The patch targeted here, on the CRISPR-associated protein Cse2/CasB, poses a mixed chemical problem. Two helices offer a greasy groove, but acids and arginines ring it, and a polar loop closes one end. A binder must fill the groove without putting the wrong charge beside its rim. The binder is an antibody Fv, with heavy and light chains each numbered straight through from their first residue. No laboratory measurement stands behind this account: structures and binding effects alike are computational predictions.

Target, Cse2/CasB: MSGGTYLSFMRDADVRQVLLGWWGDLEINRADRATLRRCRSAGEVALHPAYHRLRRALRGSNSVNSEALAVVAGLLAHVRVDNPGLEFPAQMARPKGEGRGAAVSGLRFRRLLRIEQREDLLGPIIRVVALLGGKANVASLADSVYWWNENTRKRWALAYYENAPEEK

Starting design: VH: QVQLVQSGAEVKKPGSSVKVSCKASGYNFTLFIINWVRQAPGQGLEWMGEIDPQDGTTYYNEKFKAKATITADKSTSTAYMELSSLRSEDTAVYYCARRPLFLRRQMDYWGQGTTVTVSS VL: DIQMTQSPSSLSASVGDRVTITCRASQDISKGLNWYQQKPGKAPKLLIYYASILHSGVPSRFSGSGSGTDFTFTISSLQPEDIATYFCQQSNSSPWTFGGGTKVEIK

Structure prediction before any mutation:
Amino acid sequence: MSGGTYLSFMRDADVRQVLLGWWGDLEINRADRATLRRCRSAGEVALHPAYHRLRRALRGSNSVNSEALAVVAGLLAHVRVDNPGLEFPAQMARPKGEGRGAAVSGLRFRRLLRIEQREDLLGPIIRVVALLGGKANVASLADSVYWWNENTRKRWALAYYENAPEEK
Amino acid sequence: QVQLVQSGAEVKKPGSSVKVSCKASGYNFTLFIINWVRQAPGQGLEWMGEIDPQDGTTYYNEKFKAKATITADKSTSTAYMELSSLRSEDTAVYYCARRPLFLRRQMDYWGQGTTVTVSS
Amino acid sequence: DIQMTQSPSSLSASVGDRVTITCRASQDISKGLNWYQQKPGKAPKLLIYYASILHSGVPSRFSGSGSGTDFTFTISSLQPEDIATYFCQQSNSSPWTFGGGTKVEIK
């Protein structure tokens, strides 16, 4: 994406604050979180009031891709703890400790990069978030999924392989 | 650098009205709520109401509902509060303050205040 | 409306002293409490939100604690620039309500 000012969860601090606030409210509004966690598609997410509260908050000052945002909202319901220290792809690469390999194996990571359609990320990323113990960089995950394209996949590869342990 | 800059001091006669402005800069105006808070001389702080600049939705403290009208103009990033039927007890400093839309709702940045003096 | 009772209404302390201010809510507000500093002739400034979280750029000598109805604000080592009135404010239920303030002076 080039030209103009577009929605960016990573570079726009105000937009990031709205996203993090909305996500944090799911801890208080547990029925909303439970409902979003059961959604299996962007279409199902788009039927829920919690998603529309986020969309309304963002659309007033940004051009908003509703389908992309629905996938983001559905995924974020699976994140239990915001972990902002590293970008999401780097988090997948870091060991979980104990001298193990990457938290998300190279094989699983390469399968993620073959996904071209954003909506197809929902299942696989839910599994990745589970592998990370429900901990993820909320803004990084949201931004990557919202702008899921070839450039994002290339940036993910760079971040993953810069942070993954080398195979011995 | 979030900044809220309010209009200048006003001296008004009883029975008149006043409109105080609050111009926002350094952030996206439509993504945050604007509150109005008053402080009478030597007194504490009282919340008067708030507006969501995105769609103009307002909520008022019932105490001030007949006194204050809060509006916003998102094209100029400016919130307004009009006080009607002014009386001497309306003499106060009036602040605008920003808060997040979601979660925790603290008033994180404040305008410098507008002194309104109502005298006969 | 939730009433916020703040004490003391004023205090004097020496530079370097530990200062403690308390705030009591008339009903359970969980951690929905904020602390503001207001210097003479100036607007209030957010110091602490959600009972204990320091706002960006606030010196670490300021802290807050509490939950439910009883809250404490502490300045660990009072500095000359901390002369101000301090207000608590609940953000649990509209209308948002403030404590009466605590004026802090240097002896």

In the starting model, the heavy chain made the contacts. Phe102 and Leu103 of its third loop sat in the groove, near target Trp22 and Gly24. Asn28, Leu31 and Phe32 of the first loop met target Asp14, while Gln54 and Asp55 of the second reached target Arg56.

### Heavy D52K

This substitution swapped an acid for a base in the second heavy loop. According to the prediction, D52K made the binder far better at holding the target, so it was carried forward. Neither Asp52 nor Lys52 had a steady contact with the target, and two neighbors even lost some: Gln54 its hydrogen bond to the backbone of target Gly60, and Asp55 its salt bridge with target Arg56. The contacts therefore don't explain the gain. It could reflect the acid's removal as easily as the lysine's arrival.

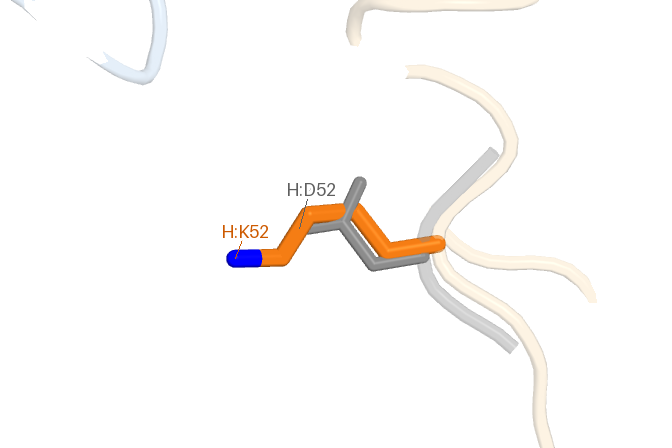
Heavy D52K, with the old side chain in gray and the new one in orange; no target residue, which would be blue, lies close enough to be drawn. These views use one predicted model apiece and draw its polar contacts as dashes; the discussion ignores those that don't recur across predictions.

### Heavy Q54K

Two positions along, lysine replaced glutamine. With Q54K introduced, the modelled complex was weaker, and the working design stayed as it was. The side chain of Gln54 had hydrogen-bonded to the backbone of target Arg56 and rested against target Gly60. Lys54 bonded to the backbone of target Arg56, Ala57 and Arg59 but gave up the Gly60 contact, and heavy Leu31 lost its hold on target Val15. A likely reason is charge: the lysine brought a positive group close to two arginines.

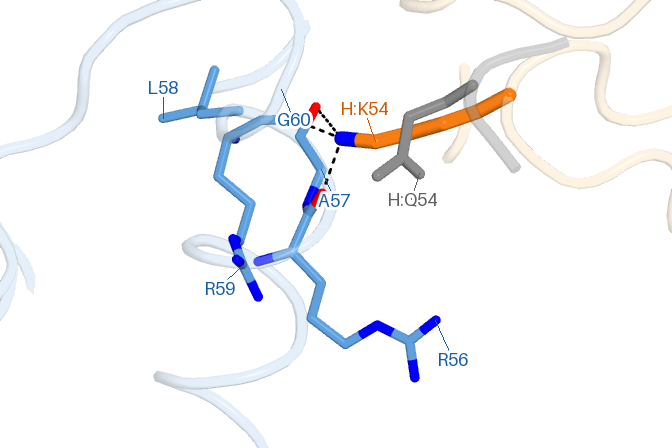
Heavy Q54K beside target Arg56, Ala57, Leu58, Arg59 and Gly60.

### Heavy F102N

Here a small polar side chain replaced the large aromatic one in the groove. For the binder in complex with the target, F102N was predicted to be an affinity-neutral change, and it was not kept. Phe102 had lain against target Val18, Gly21, Trp22, Arg53 and Ala57; Asn102 only grazed Gly21 and Asp25. Heavy Leu103 also lost its contacts with target Gly21 and Gly24, and Gln54 its hydrogen bond to the Arg56 backbone. In return, heavy Thr30, Leu31 and Gln54 gained contacts with target Gly60, Leu58 and Arg59. Those gains may have offset the loss, though that is only a guess.

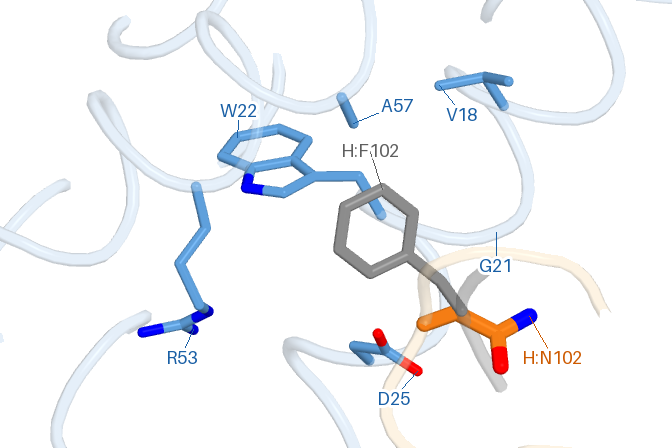
Heavy F102N in the groove, near target Val18, Gly21, Trp22, Asp25, Arg53 and Ala57.

### Heavy F102L

At the same position, leucine took the place of phenylalanine. According to the prediction, F102L made the binder far worse at holding the target, and Phe102 stayed. The model gave no reliable placement for this mutant, so there are no new contacts to compare with the old ones. Leucine is smaller and lacks the aromatic ring, but so does asparagine, which was predicted to cost nothing. Loss of the ring alone can't be the explanation.

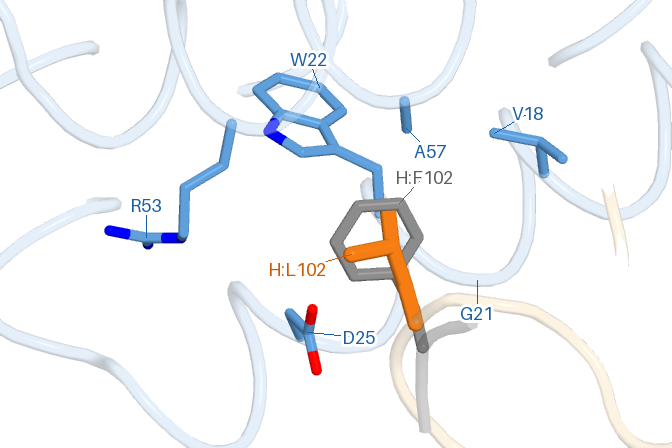
Heavy F102L, with target Val18, Gly21, Trp22, Asp25, Arg53 and Ala57 drawn.

### Heavy L101H

Next door, histidine replaced leucine. With L101H in place, the complex was predicted to be no different, and the substitution was dropped. Both side chains rested against target Ala57. Elsewhere, heavy Leu31 picked up target Leu58, while Asn28 lost its hydrogen bond to target Ser61 and Gln54 its bond to the Arg56 backbone. Ala57 is small, and probably makes few demands on the side chain facing it.

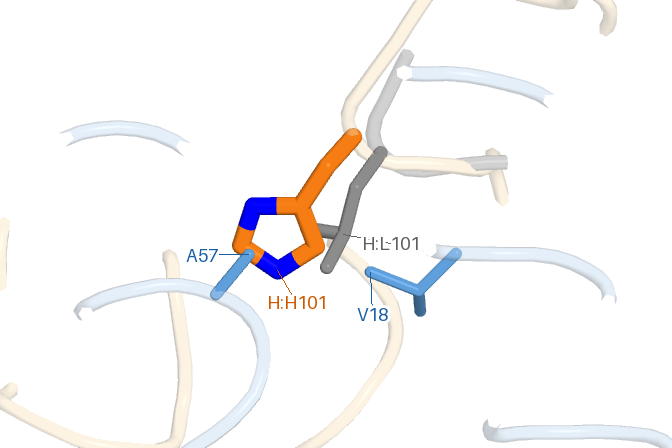
Heavy L101H, near target Val18 and Ala57.

### Heavy P100A

This substitution trimmed a proline at the start of the same loop to alanine. The P100A variant was computed to be an affinity-neutral change, and the working design kept its proline. Pro100 had only brushed target Gln17, and Ala100 did the same. With so little contact on either side, there was probably little to lose.

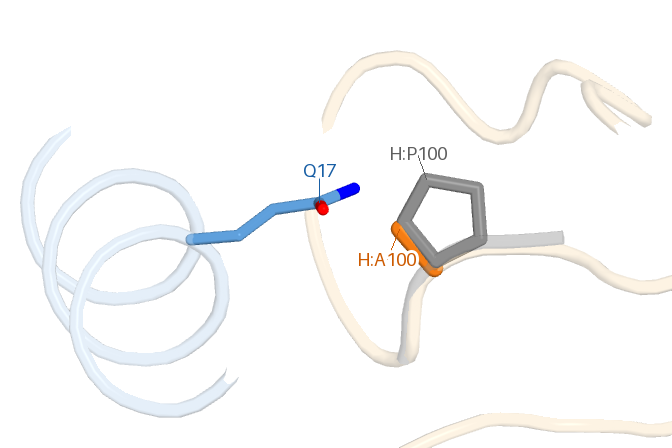
Heavy P100A, near target Gln17.

### Heavy L103F

Phenylalanine now replaced leucine at the far end of the groove. According to the prediction, L103F made the binder better at holding the target, and it joined D52K in the working design. Leu103 had rested on target Gly21, Gly24 and Asp25, and its backbone had hydrogen-bonded to Asp25. Phe103 kept all of that and added target Ile28. The larger aromatic side chain probably covers more of the greasy surface.

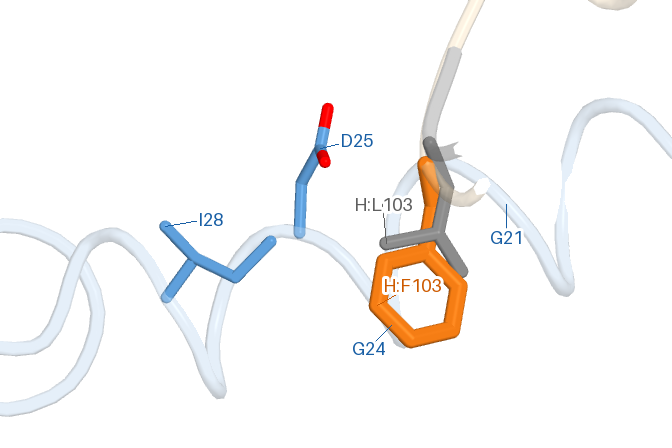
Heavy L103F, near target Gly21, Gly24, Asp25 and Ile28.

### Heavy T30G/P100N/F103L

Three substitutions came together: glycine for Thr30 in the first loop, asparagine for Pro100, and leucine back in place of Phe103. With T30G/P100N/F103L introduced, the complex was predicted to be far weaker, and none was kept. Thr30 had lightly touched target Gly60 and Ser61; Gly30 touched only Ser61. Asn100 gained a side-chain hydrogen bond to the backbone of target Gln17. Leu103 kept its backbone bond to target Asp25 but lost the packing Phe103 had provided. Heavy Phe102 gained contact with Asp25, while Leu31 lost its backbone bond to Gln17 and Leu101 its contact with Val18. The lost aromatic bulk at 103 probably contributed, but the share of each substitution can't be separated.

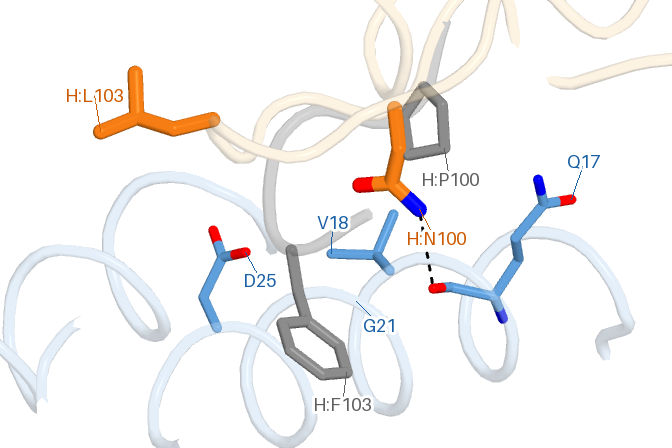
Heavy P100N and F103L from the triple mutant, with the old binder laid onto the new pose, near target Gln17, Val18, Gly21 and Asp25.

### Heavy F102L, with Phe103 present

The leucine substitution at 102 was tried again, now beside Phe103. In complex with the target, F102L was predicted to be a strongly affinity-reducing change, and Phe102 stayed once more. Phe102 still touched target Val18, Gly21, Trp22, Arg53 and Ala57, and again the leucine mutant had no trustworthy placement. Phe103 evidently did not make up for the change in the model, though the contacts can't say why.

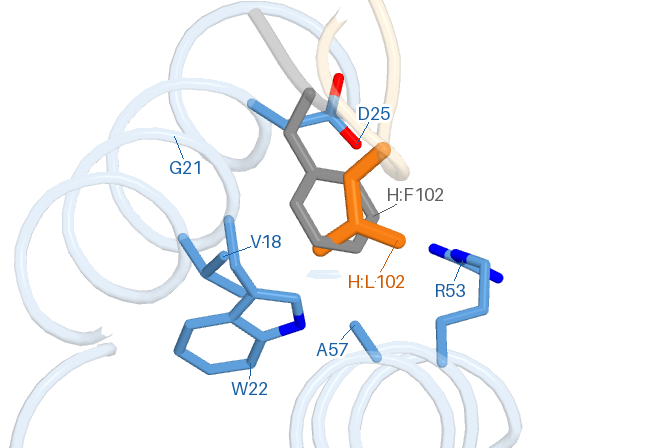
Heavy F102L in the later design, with target Val18, Gly21, Trp22, Asp25, Arg53 and Ala57 drawn.

### Light I53N

This substitution put a polar asparagine in place of isoleucine in the second light loop. According to the prediction, I53N made the binder no better or worse at holding the target, and it was set aside. Neither side chain had a steady contact with the target, which probably explains the lack of effect.

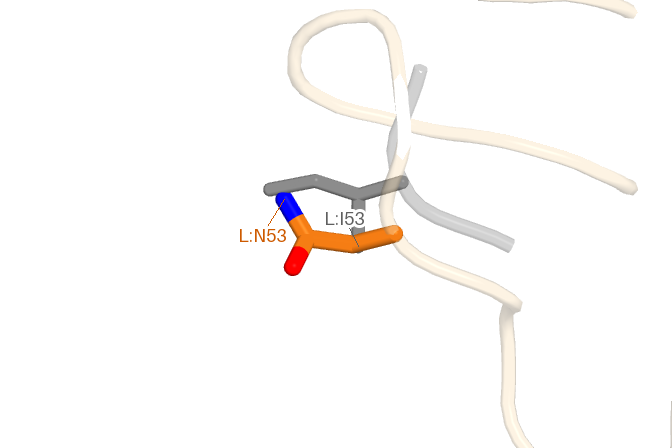
Light I53N, with no target residue close enough to be drawn.

### Heavy Y27F/L101I/R105K

Another trio followed: phenylalanine for Tyr27, isoleucine for Leu101, and lysine for Arg105. With Y27F/L101I/R105K introduced, the modelled complex was tighter, and all three were carried forward. Yet the contacts thinned. Residue 27 grazed target Asp14 before and after. Leu101 had rested on target Val18 and Ala57, while Ile101 just met Ala57. Arg105 had formed a salt bridge with target Asp25, and Lys105 had no steady contact. The contacts don't explain the gain, and no single substitution can claim it.

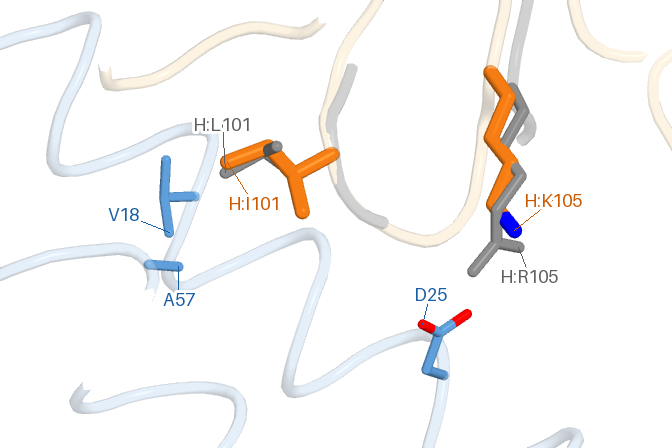
Heavy L101I and R105K from the triple mutant, near target Val18, Asp25 and Ala57.

### Heavy F32Y

Tyrosine replaced phenylalanine in the first heavy loop, adding a hydroxyl group. The F32Y variant was predicted to be an affinity-neutral change, and Phe32 stayed. Both residues lay against target Asp14 and Gln17, and Tyr32 added a hydrogen bond to Asp14. That bond may have been offset by the cost of stripping water from the polar groups.

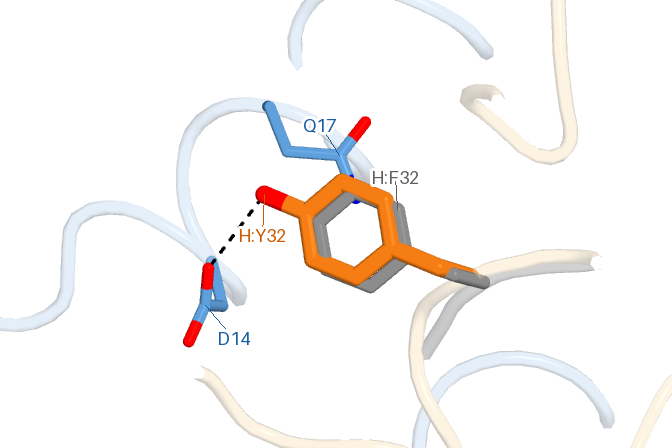
Heavy F32Y, near target Asp14 and Gln17.

### Heavy T57D

An acid replaced threonine at the end of the second heavy loop. According to the prediction, T57D left the binder no better or worse at holding the target, and it was not kept. Thr57 had no steady contact, while Asp57 formed a salt bridge with target Arg56. Heavy Leu31 also gained target Ser61, but Asn28 and Thr30 lost their hydrogen bonds to that serine. These losses may have cancelled the new charge pairing.

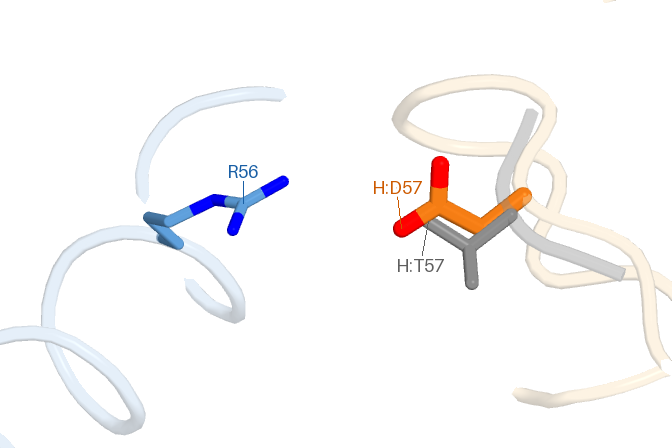
Heavy T57D, near target Arg56.

### Heavy K52T

Finally, threonine replaced the lysine introduced earlier at 52. With K52T in place, the complex was predicted to be no different, and Lys52 stayed. Neither side chain held a steady contact. Lysine's charge thus seems unnecessary here, which suggests that removing the original aspartate was what mattered.

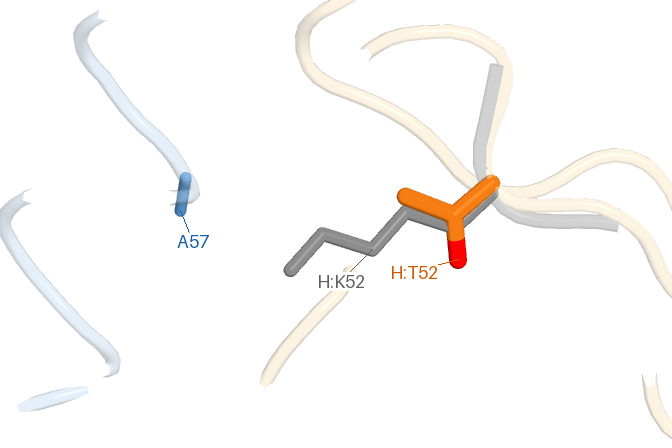
Heavy K52T, near target Ala57.

### What this target wants

The best design overall carried heavy D52K, L103F and Y27F/L101I/R105K, and was predicted to bind far better than the start.

Final design: VH: QVQLVQSGAEVKKPGSSVKVSCKASGFNFTLFIINWVRQAPGQGLEWMGEIKPQDGTTYYNEKFKAKATITADKSTSTAYMELSSLRSEDTAVYYCARRPIFFRKQMDYWGQGTTVTVSS VL: DIQMTQSPSSLSASVGDRVTITCRASQDISKGLNWYQQKPGKAPKLLIYYASILHSGVPSRFSGSGSGTDFTFTISSLQPEDIATYFCQQSNSSPWTFGGGTKVEIK

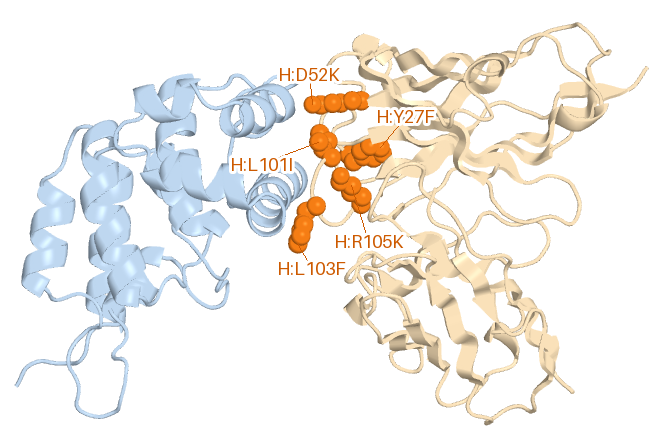
The whole final complex, with the target in pale blue, the binder in pale orange, and the side chains that differ from the start as orange spheres.

The predictions favor a heavy chain that fills the groove with aromatic side chains. Phe103 was preferred to leucine, reaching target Ile28. Phe102 is best kept: leucine was strongly disfavored twice, although asparagine was tolerated once, so the rule is not simply "aromatic or nothing".

Around the arginines, position 54 favors a neutral, hydrogen-bonding glutamine over lysine. Asp55 pairs with target Arg56 in the final model, but was never varied. Position 52 favors losing its aspartate, with lysine and threonine equally acceptable. A second acid at 57 brought no expected benefit.

At the first loop, Asn28 and Leu31 hold target Asp14 in the model but went untested, while position 32 accepts phenylalanine or tyrosine. Positions 100 and 101 look forgiving of single changes. The benefit of Y27F, L101I and R105K belongs to the trio until they are tried separately. Above all, an added hydrogen bond or salt bridge did not reliably bring a predicted gain, so new polar contacts shouldn't be bought with lost packing in the groove.